Researcher: The target is the phage ABA sandwich domain-containing protein from Bragavirus: MISAESVFELNKKVAKKLGLDVVCFRHNFEIRERGSWTIFNPCFNVSQAWDIMYKHNISINFEEGISPAAFKNLKHTAHNVFTFDLEASHENALIAAMLVFVGE

The starting antibody Fv, numbered sequentially along each chain, is: VH: QVQLQQSGPELVRPGVSVKISCKGSGYTFTGYDMHWVKQSHAKSLEWIGVFISNMDSTNYNQKFKGRATMTVDKSSSTAYMELARLTSEDSAIYYCARQNNRPPSLGGMLYWGQGTSVTVSS VL: DIVLTQSPASLAVSLGQRATISCRASESLLSDGIQFLNWFQQKPGQPPKLLISAASNRLSGVPARFIGSGSGTDFSLNIHPVEEDDTAMYFCQQSVDSPLTFGGGTKLEIK

Predicted complex (target, then binder):
């Protein structure tokens, strides 16, 4: 189950790792960039998540019957084997990607 | 031009539920979060909670969790708050209010419904 | 929960004079460089109206005679000069933490 509070805490960690200057509204679990006042929610905003994934070499794997999985620095080796630095799974693919991004 | 129109007064007996509606117009309903606030006969204001539109999720004041249920109907731009197991302590005016997180209001409740009076009598 | 204590509970002020309403918080309302303290005015039969956000930011259409100030845990709303239209209840409200909480209110009357 996805709670708005857990998404808010993850988005805060993402913002911190990106070095963003943000304002947090704890009562409705909302984060905004100071200046533009644009909502920062890469766990639910595809465009924001895509930008982070592209810049940080994060991929998502979708397989029927299992939760999406995200991988940091996925590489194909000479023996048709894949390696990666980090992996996370979540029913929300963007959350999986952001878990990998924060790397904890 | 933003308007929040609430349903009419309720007179009910203890132990039942009421469901109050709040229809939003003049703005993109799903782009904003809706708050619910109780004002008792002593003029005190209590926050019931907020419905968070971009996540279809809620944050309830613990005092009301388990008794209050907030929902929305996106097709009719209407928010609902249902309060269960009413007692005389629940006799109050109930407001919906729309949040605005941008300056200058910075998360303040800028637009309010007209209020819905609920009277619980035996 | 953050408790907001308003004083006085009732205030009678002569037309043209200064009204001062105090709001004290049980915890600091400062977060991310913002003082998350709002002031509302409520006239009989009406919903609350947001006057001041972030301790001192007047909303559009709010007269300049309404001045909010303070930081941390101590805040005030000053109304000078007081006009007949100012007869109302005034509430402070914090938005730094959940649940959102309100002060007990101050009734302002014009003598």
């Amino acid at each position: 189950m996805i709670s708005a509070e857990s998404v808010f805490e993850l988005n805060k960690k993402v913002a911190k790792k990106l070095g963003l200057d943000v304002v947090c509204f704890r009562h409705n679990f909302e984060i905004r960039e100071r200046g533009s006042w644009t909502i920062f929610n890469p766990c639910f905003n595809v465009s924001q998540a895509w930008d982070i994934m592209y810049k940080h070499n994060i991929s998502i794997n979708f397989e029927e019957g299992i939760s999406p999985a995200a991988f940091k620095n996925l590489k194909h080796t000479a023996h048709n084997v894949f390696t990666f630095d980090l992996e996370a799974s979540h029913e929300n693919a963007l959350i999986a990607a952001m878990l990998v991004f924060v790397g904890e | 031009q933003v308007q929040l129109q609430q349903s009419g007064p309720e007179l009910v007996r203890p132990g039942v539920s009421v469901k109050i509606s709040c229809k939003g117009s003049g703005y993109t309903f799903t782009g904003y979060d809706m708050h619910w606030v109780k004002q008792s006969h002593a003029k005190s204001l209590e926050w019931i909670g907020v419905f968070i539109s971009n996540m279809d999720s809620t944050n309830y004041n613990q005092k009301f969790k388990g008794r209050a249920t907030m929902t929305v109907d996106k097709s009719s731009s209407t928010a609902y708050m249902e309060l269960a197991r009413l007692t005389s302590e629940d006799s109050a005016i109930y407001y919906c209010a729309r949040q605005n997180n941008r300056p200058p209001s910075l998360g303040g409740m800028l637009y309010w419904g007209q209020g819905t009076s609920v009277t619980v009598s035996s | 929960d953050i408790v907001l204590t308003q004083s006085p509970a009732s205030l009678a002020v002569s037309l043209g004079q200064r009204a001062t309403i105090s709001c004290r918080a049980s915890e600091s309302l400062l977060s991310d460089g913002i003082q998350f303290l709002n002031w509302f005015q409520q006239k009989p039969g009406q919903p609350p109206k947001l006057l001041i956000s972030a301790a001192s930011n007047r909303l559009s259409g709010v007269p300049a005679r309404f001045i909010g100030s303070g930081s941390g845990t101590d805040f005030s709303l000053n109304i000078h000069p007081v006009e007949e239209d100012d007869t109302a209840m005034y509430f402070c409200q914090q938005s730094v933490d959940s649940p959102l909480t309100f002060g007990g209110g101050t009734k302002l009357e014009i003598k």

Modeller: All structures and outcomes here are computed predictions, and none comes from an experiment.

Researcher: What happens with H:N101→Y in heavy CDR3 plus L:V96→A in light CDR3? H:N101 touches the target's F25 and R32 and hydrogen-bonds to E30, while L:V96 bonds to the target's R26.

Modeller: Predicted affinity holds steady, so the starting design remains the parent. The tyrosine bonds to the target's N28 and E30 but leaves F25, perhaps an even trade. The R26 bond uses the binder's backbone, so alanine keeps it.

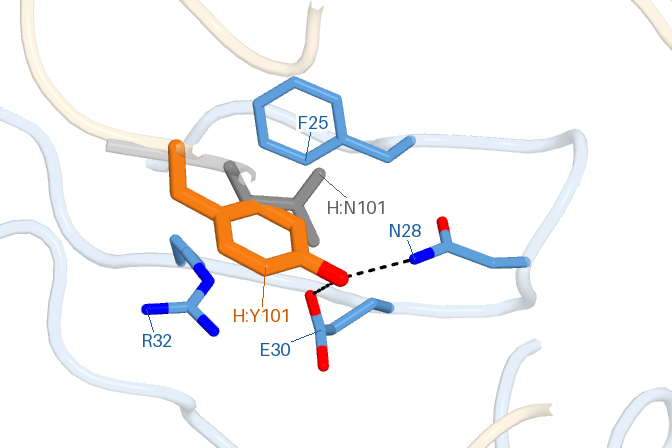
H:N101→Y near target F25, N28, E30 and R32, with the old side chain gray, the new one orange and target residues blue. Dashes in these pictures mark polar contacts in a single prediction; some don't hold up in repeat predictions, and the text doesn't count them.

Researcher: And H:N54→V with L:D97→A? H:N54, in CDR2, grazes the target's I39, N41 and F44, and L:D97 forms a salt bridge with R26.

Modeller: The pair is predicted to be harmless, and the parent stays. Valine hardly reaches the target. The salt bridge disappears, but L:S31 now bonds to R26, which may compensate.

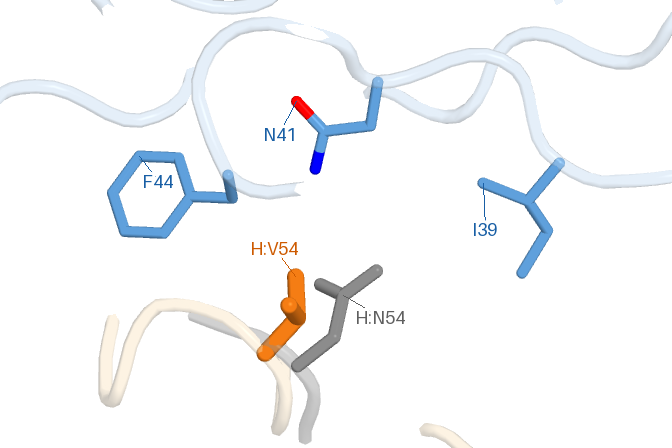
H:N54→V with target I39, N41 and F44.

Researcher: What about H:I52→L and H:P103→R? H:I52 lies against the target's N28 and F29, and H:P103 against W37.

Modeller: This mutant ranks worse. Leucine keeps those contacts, but arginine finds no lasting partner, and H:N101 loses F25 and E30. Removing the rigid proline may unsettle CDR3, though the mutations aren't separated.

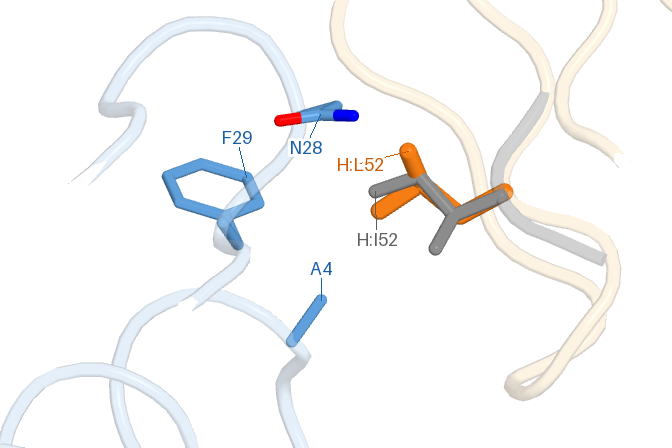
H:I52→L with target A4, N28 and F29.

Researcher: Suppose H:N101→W, at the contact with target F25, E30 and R32, joins L:S31→Q in CDR1, where serine just brushes R26?

Modeller: The modelled interaction is about as strong, so the parent stands. Tryptophan rests against R32 and W37, giving up F25 and the E30 bond. Glutamine bonds to R26 and the C24 backbone, so gains and losses may cancel.

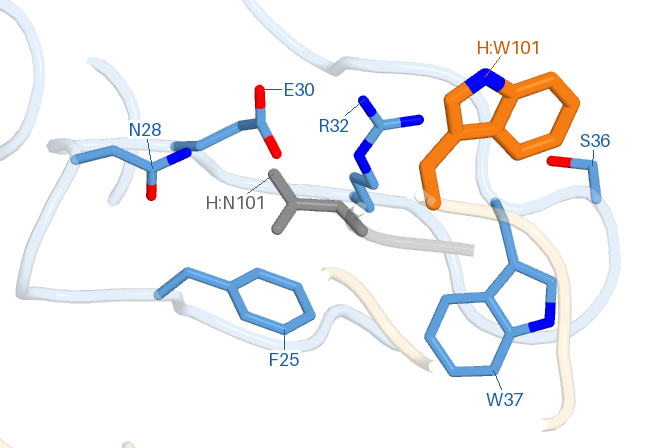
H:N101→W with target F25, E30, R32 and W37.

Researcher: H:N59 in CDR2 bonds to the backbone of target H27 and touches F29. How does H:N59→Y do?

Modeller: It ranks about level and isn't kept. Tyrosine retains F29 but loses the bond. H:N101 and L:S95 pick up bonds to H27, possibly making up for it.

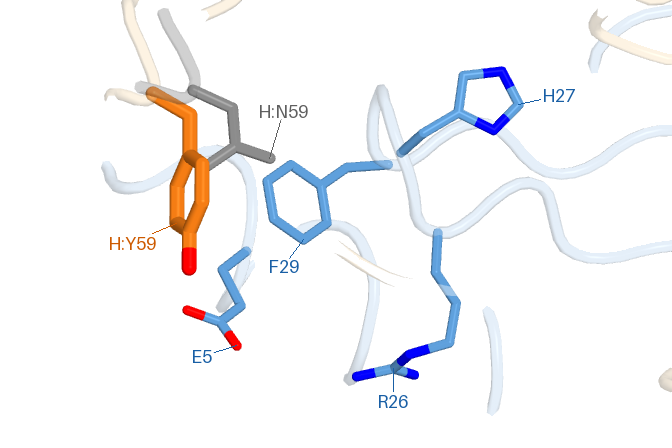
H:N59→Y with target R26, H27 and F29.

Researcher: What does H:N54→F do, where asparagine only skims the target's I39, N41 and F44?

Modeller: Predicted affinity rises, and this becomes the parent. The ring settles against V7, N41 and F44, and neighboring H:M55 gains the target's I2 and S3. A large nonpolar side chain probably covers a hydrophobic patch that asparagine left exposed.

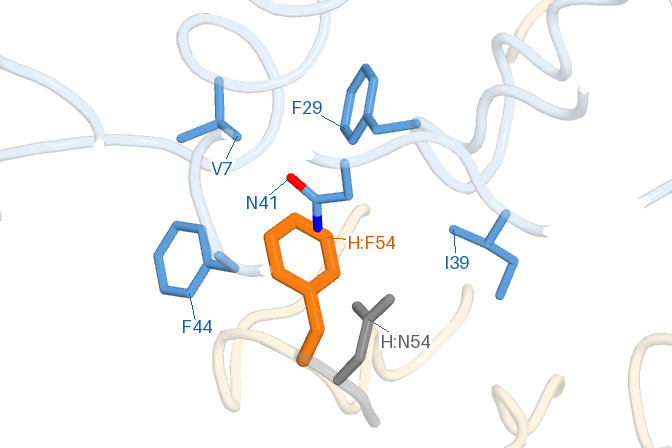
H:N54→F with target V7, N41 and F44.

Researcher: Now take H:F54→N, at that patch, with H:Q99→T. H:Q99 in CDR3 bonds to the target's H27 and lies against H27 and N28.

Modeller: The pair is computed to be neutral, and the parent is unchanged. Both positions lose nearly all target contact, while H:W47 gains H27 and H:N101 bonds to R32. These shifts don't clearly explain why the losses cost so little.

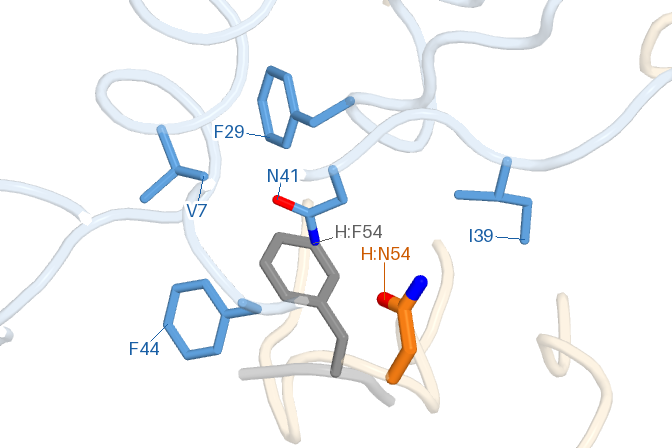
H:F54→N with target V7, N41 and F44.

Researcher: How about H:Q99→E with L:L100→I? Both existing residues touch the target's H27, and the glutamine also meets N28.

Modeller: The modelled interaction gets stronger, and both mutations enter the parent. Each still touches H27, and glutamate keeps the hydrogen bond. A carboxylate may suit that histidine better, especially if it is protonated, but neither mutation can take sole credit.

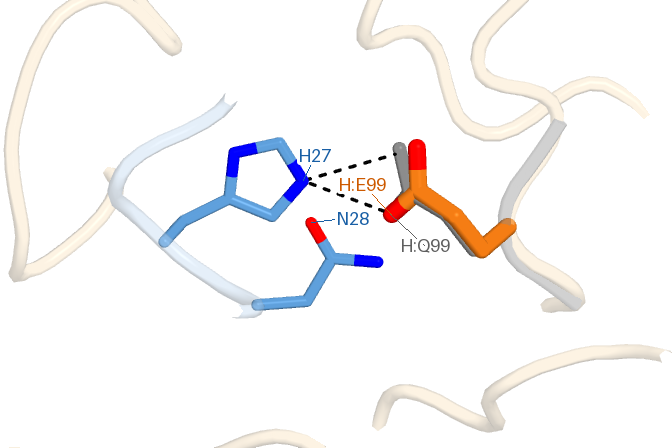
H:Q99→E with target H27 and N28.

Researcher: L:F36 in CDR1 leans on the target's F25. What comes of L:F36→M?

Modeller: It is predicted to be harmless, without displacing the parent. Methionine also meets F25, suggesting that nonpolar contact matters here more than an aromatic ring.

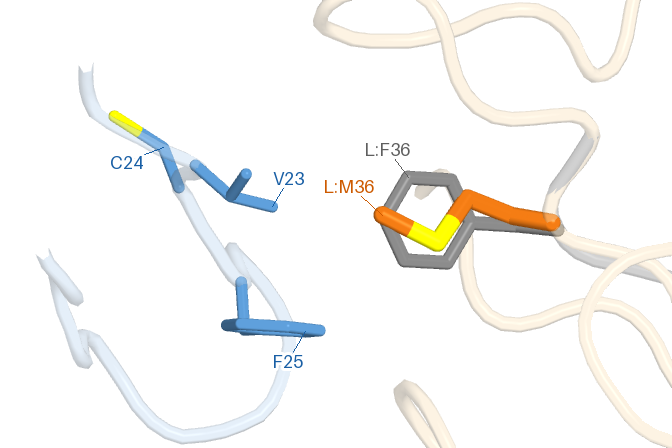
L:F36→M with target V23, C24 and F25.

Researcher: And H:D33→F in CDR1? The aspartate bonds to the target's N28 and sits near the similarly charged E30.

Modeller: Predicted affinity falls. Phenylalanine touches both but cannot form that hydrogen bond. Losing it and putting a greasy ring against polar groups probably outweighs any relief from repulsion.

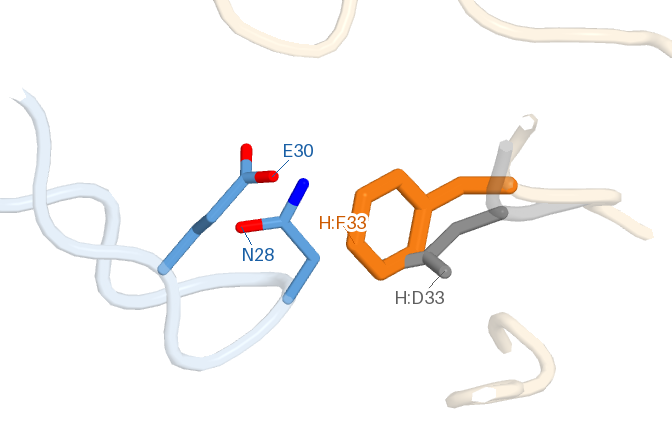
H:D33→F with target N28 and E30.

Researcher: What of H:F54→S with H:G107→S? The ring covers the target's V7 and F44, while the CDR3 glycine has marginal contact with F25 and H27.

Modeller: Together they are computed to be unfavorable. H:S107 meets F25, but H:S54 has no stable contact, and H:M55 trades I2 and S3 for V7. Uncovering the patch may contribute, though the earlier mutant with H:F54→N held level, so replacing glycine could matter too.

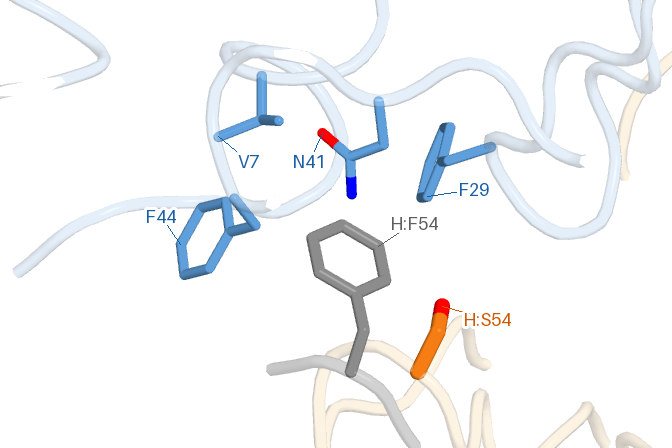
H:F54→S with target V7, F29, N41 and F44.

Researcher: H:S57 in CDR2 scarcely reaches the target's A4. What does H:S57→R do?

Modeller: The ranking hardly moves, so the parent stays. Arginine touches the target's M1 and bonds to the I2 backbone. Contacts at a chain end, which is often mobile, may be worth little.

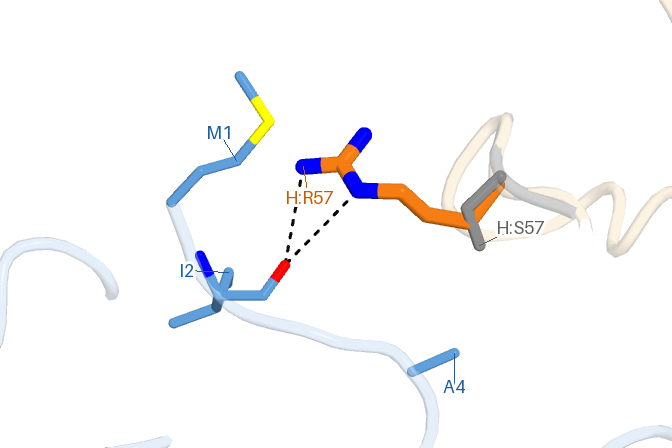
H:S57→R with target M1, I2 and A4.

Researcher: And H:V50→S, where the CDR2 valine sits against the target's N28?

Modeller: That is predicted to be harmful. Serine loses the contact, and H:F54 shifts from V7 and F44 toward F29, E30 and I39. Valine's bulk seems to help seat this loop on the target.

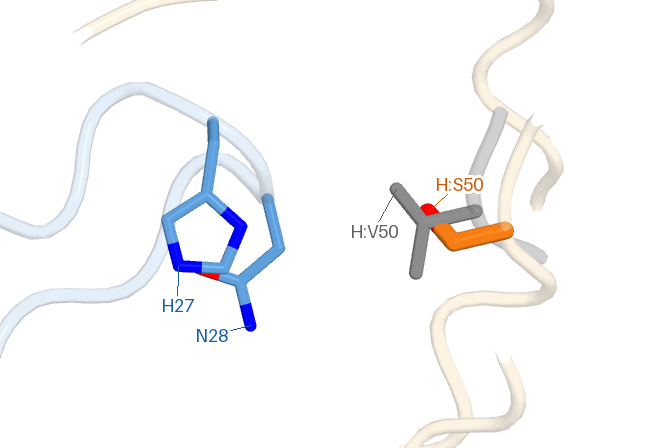
H:V50→S with target H27 and N28.

Researcher: Consider H:E99→S with H:N101→H. The glutamate bonds to target H27, and the asparagine touches F25 and bonds to N28, E30 and R32.

Modeller: The modelled interaction gets weaker. Serine loses H27, and histidine only grazes R32. Earlier mutants that changed just one of these positions held up, so losing both sets of bonds together may be the problem.

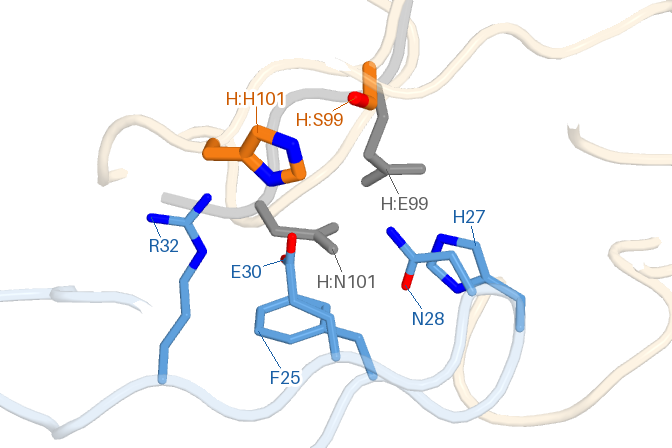
H:N101→H and H:E99→S with target F25, H27, N28, E30 and R32.

Researcher: What about H:F54→V alone, where the ring meets the target's V7 and F44?

Modeller: Predicted affinity is much the same, and the parent is retained. Valine keeps F44 while H:M55 takes over V7, so a smaller hydrophobe apparently suffices in this background.

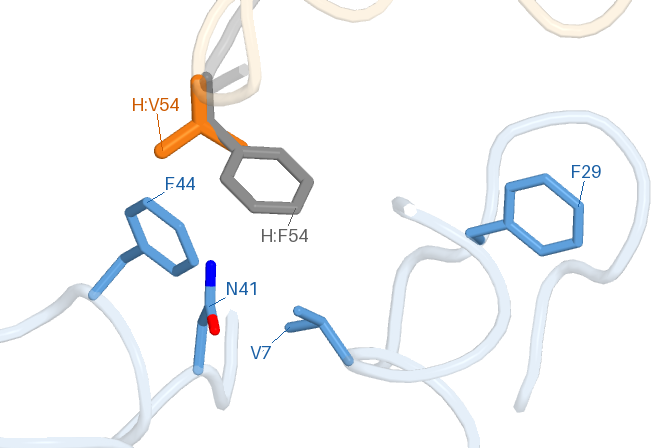
H:F54→V with target V7, F29, N41 and F44.

Researcher: Which design comes out best?

Modeller: The one carrying H:N54→F, H:Q99→E and L:L100→I. It ranks far better than the start, with a confidently predicted interface: VH: QVQLQQSGPELVRPGVSVKISCKGSGYTFTGYDMHWVKQSHAKSLEWIGVFISFMDSTNYNQKFKGRATMTVDKSSSTAYMELARLTSEDSAIYYCARENNRPPSLGGMLYWGQGTSVTVSS VL: DIVLTQSPASLAVSLGQRATISCRASESLLSDGIQFLNWFQQKPGQPPKLLISAASNRLSGVPARFIGSGSGTDFSLNIHPVEEDDTAMYFCQQSVDSPITFGGGTKLEIK

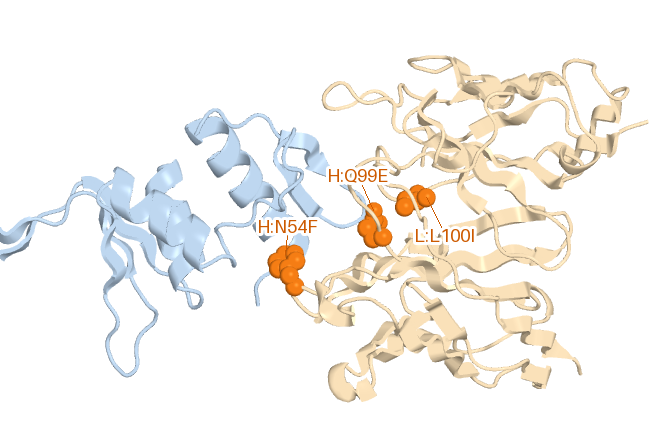
The final complex, with the target pale blue, the binder pale orange and side chains that differ from the start as orange spheres.

Researcher: So what does this target want from a binder?

Modeller: At the target's V7 and F44, the predictions favor nonpolar cover: phenylalanine or valine at H:54, beside H:M55. Around H27, N28 and E30 they favor hydrogen-bonding side chains, namely H:D33, H:E99 and H:N101, with aliphatic support from H:V50 and L:I100. The target's F25 accepts phenylalanine or methionine at L:36, while H:P103 and its CDR3 neighbors cover W37.

They disfavor a hydrophobic ring at H:33, serine at H:50 and stripping the bonds from H:99 and H:101 together. The pairs H:I52→L with H:P103→R, and H:F54→S with H:G107→S, are also best avoided. Extra contact with the target's N-terminus brings no predicted gain through H:57, and the R26 salt bridge appears replaceable.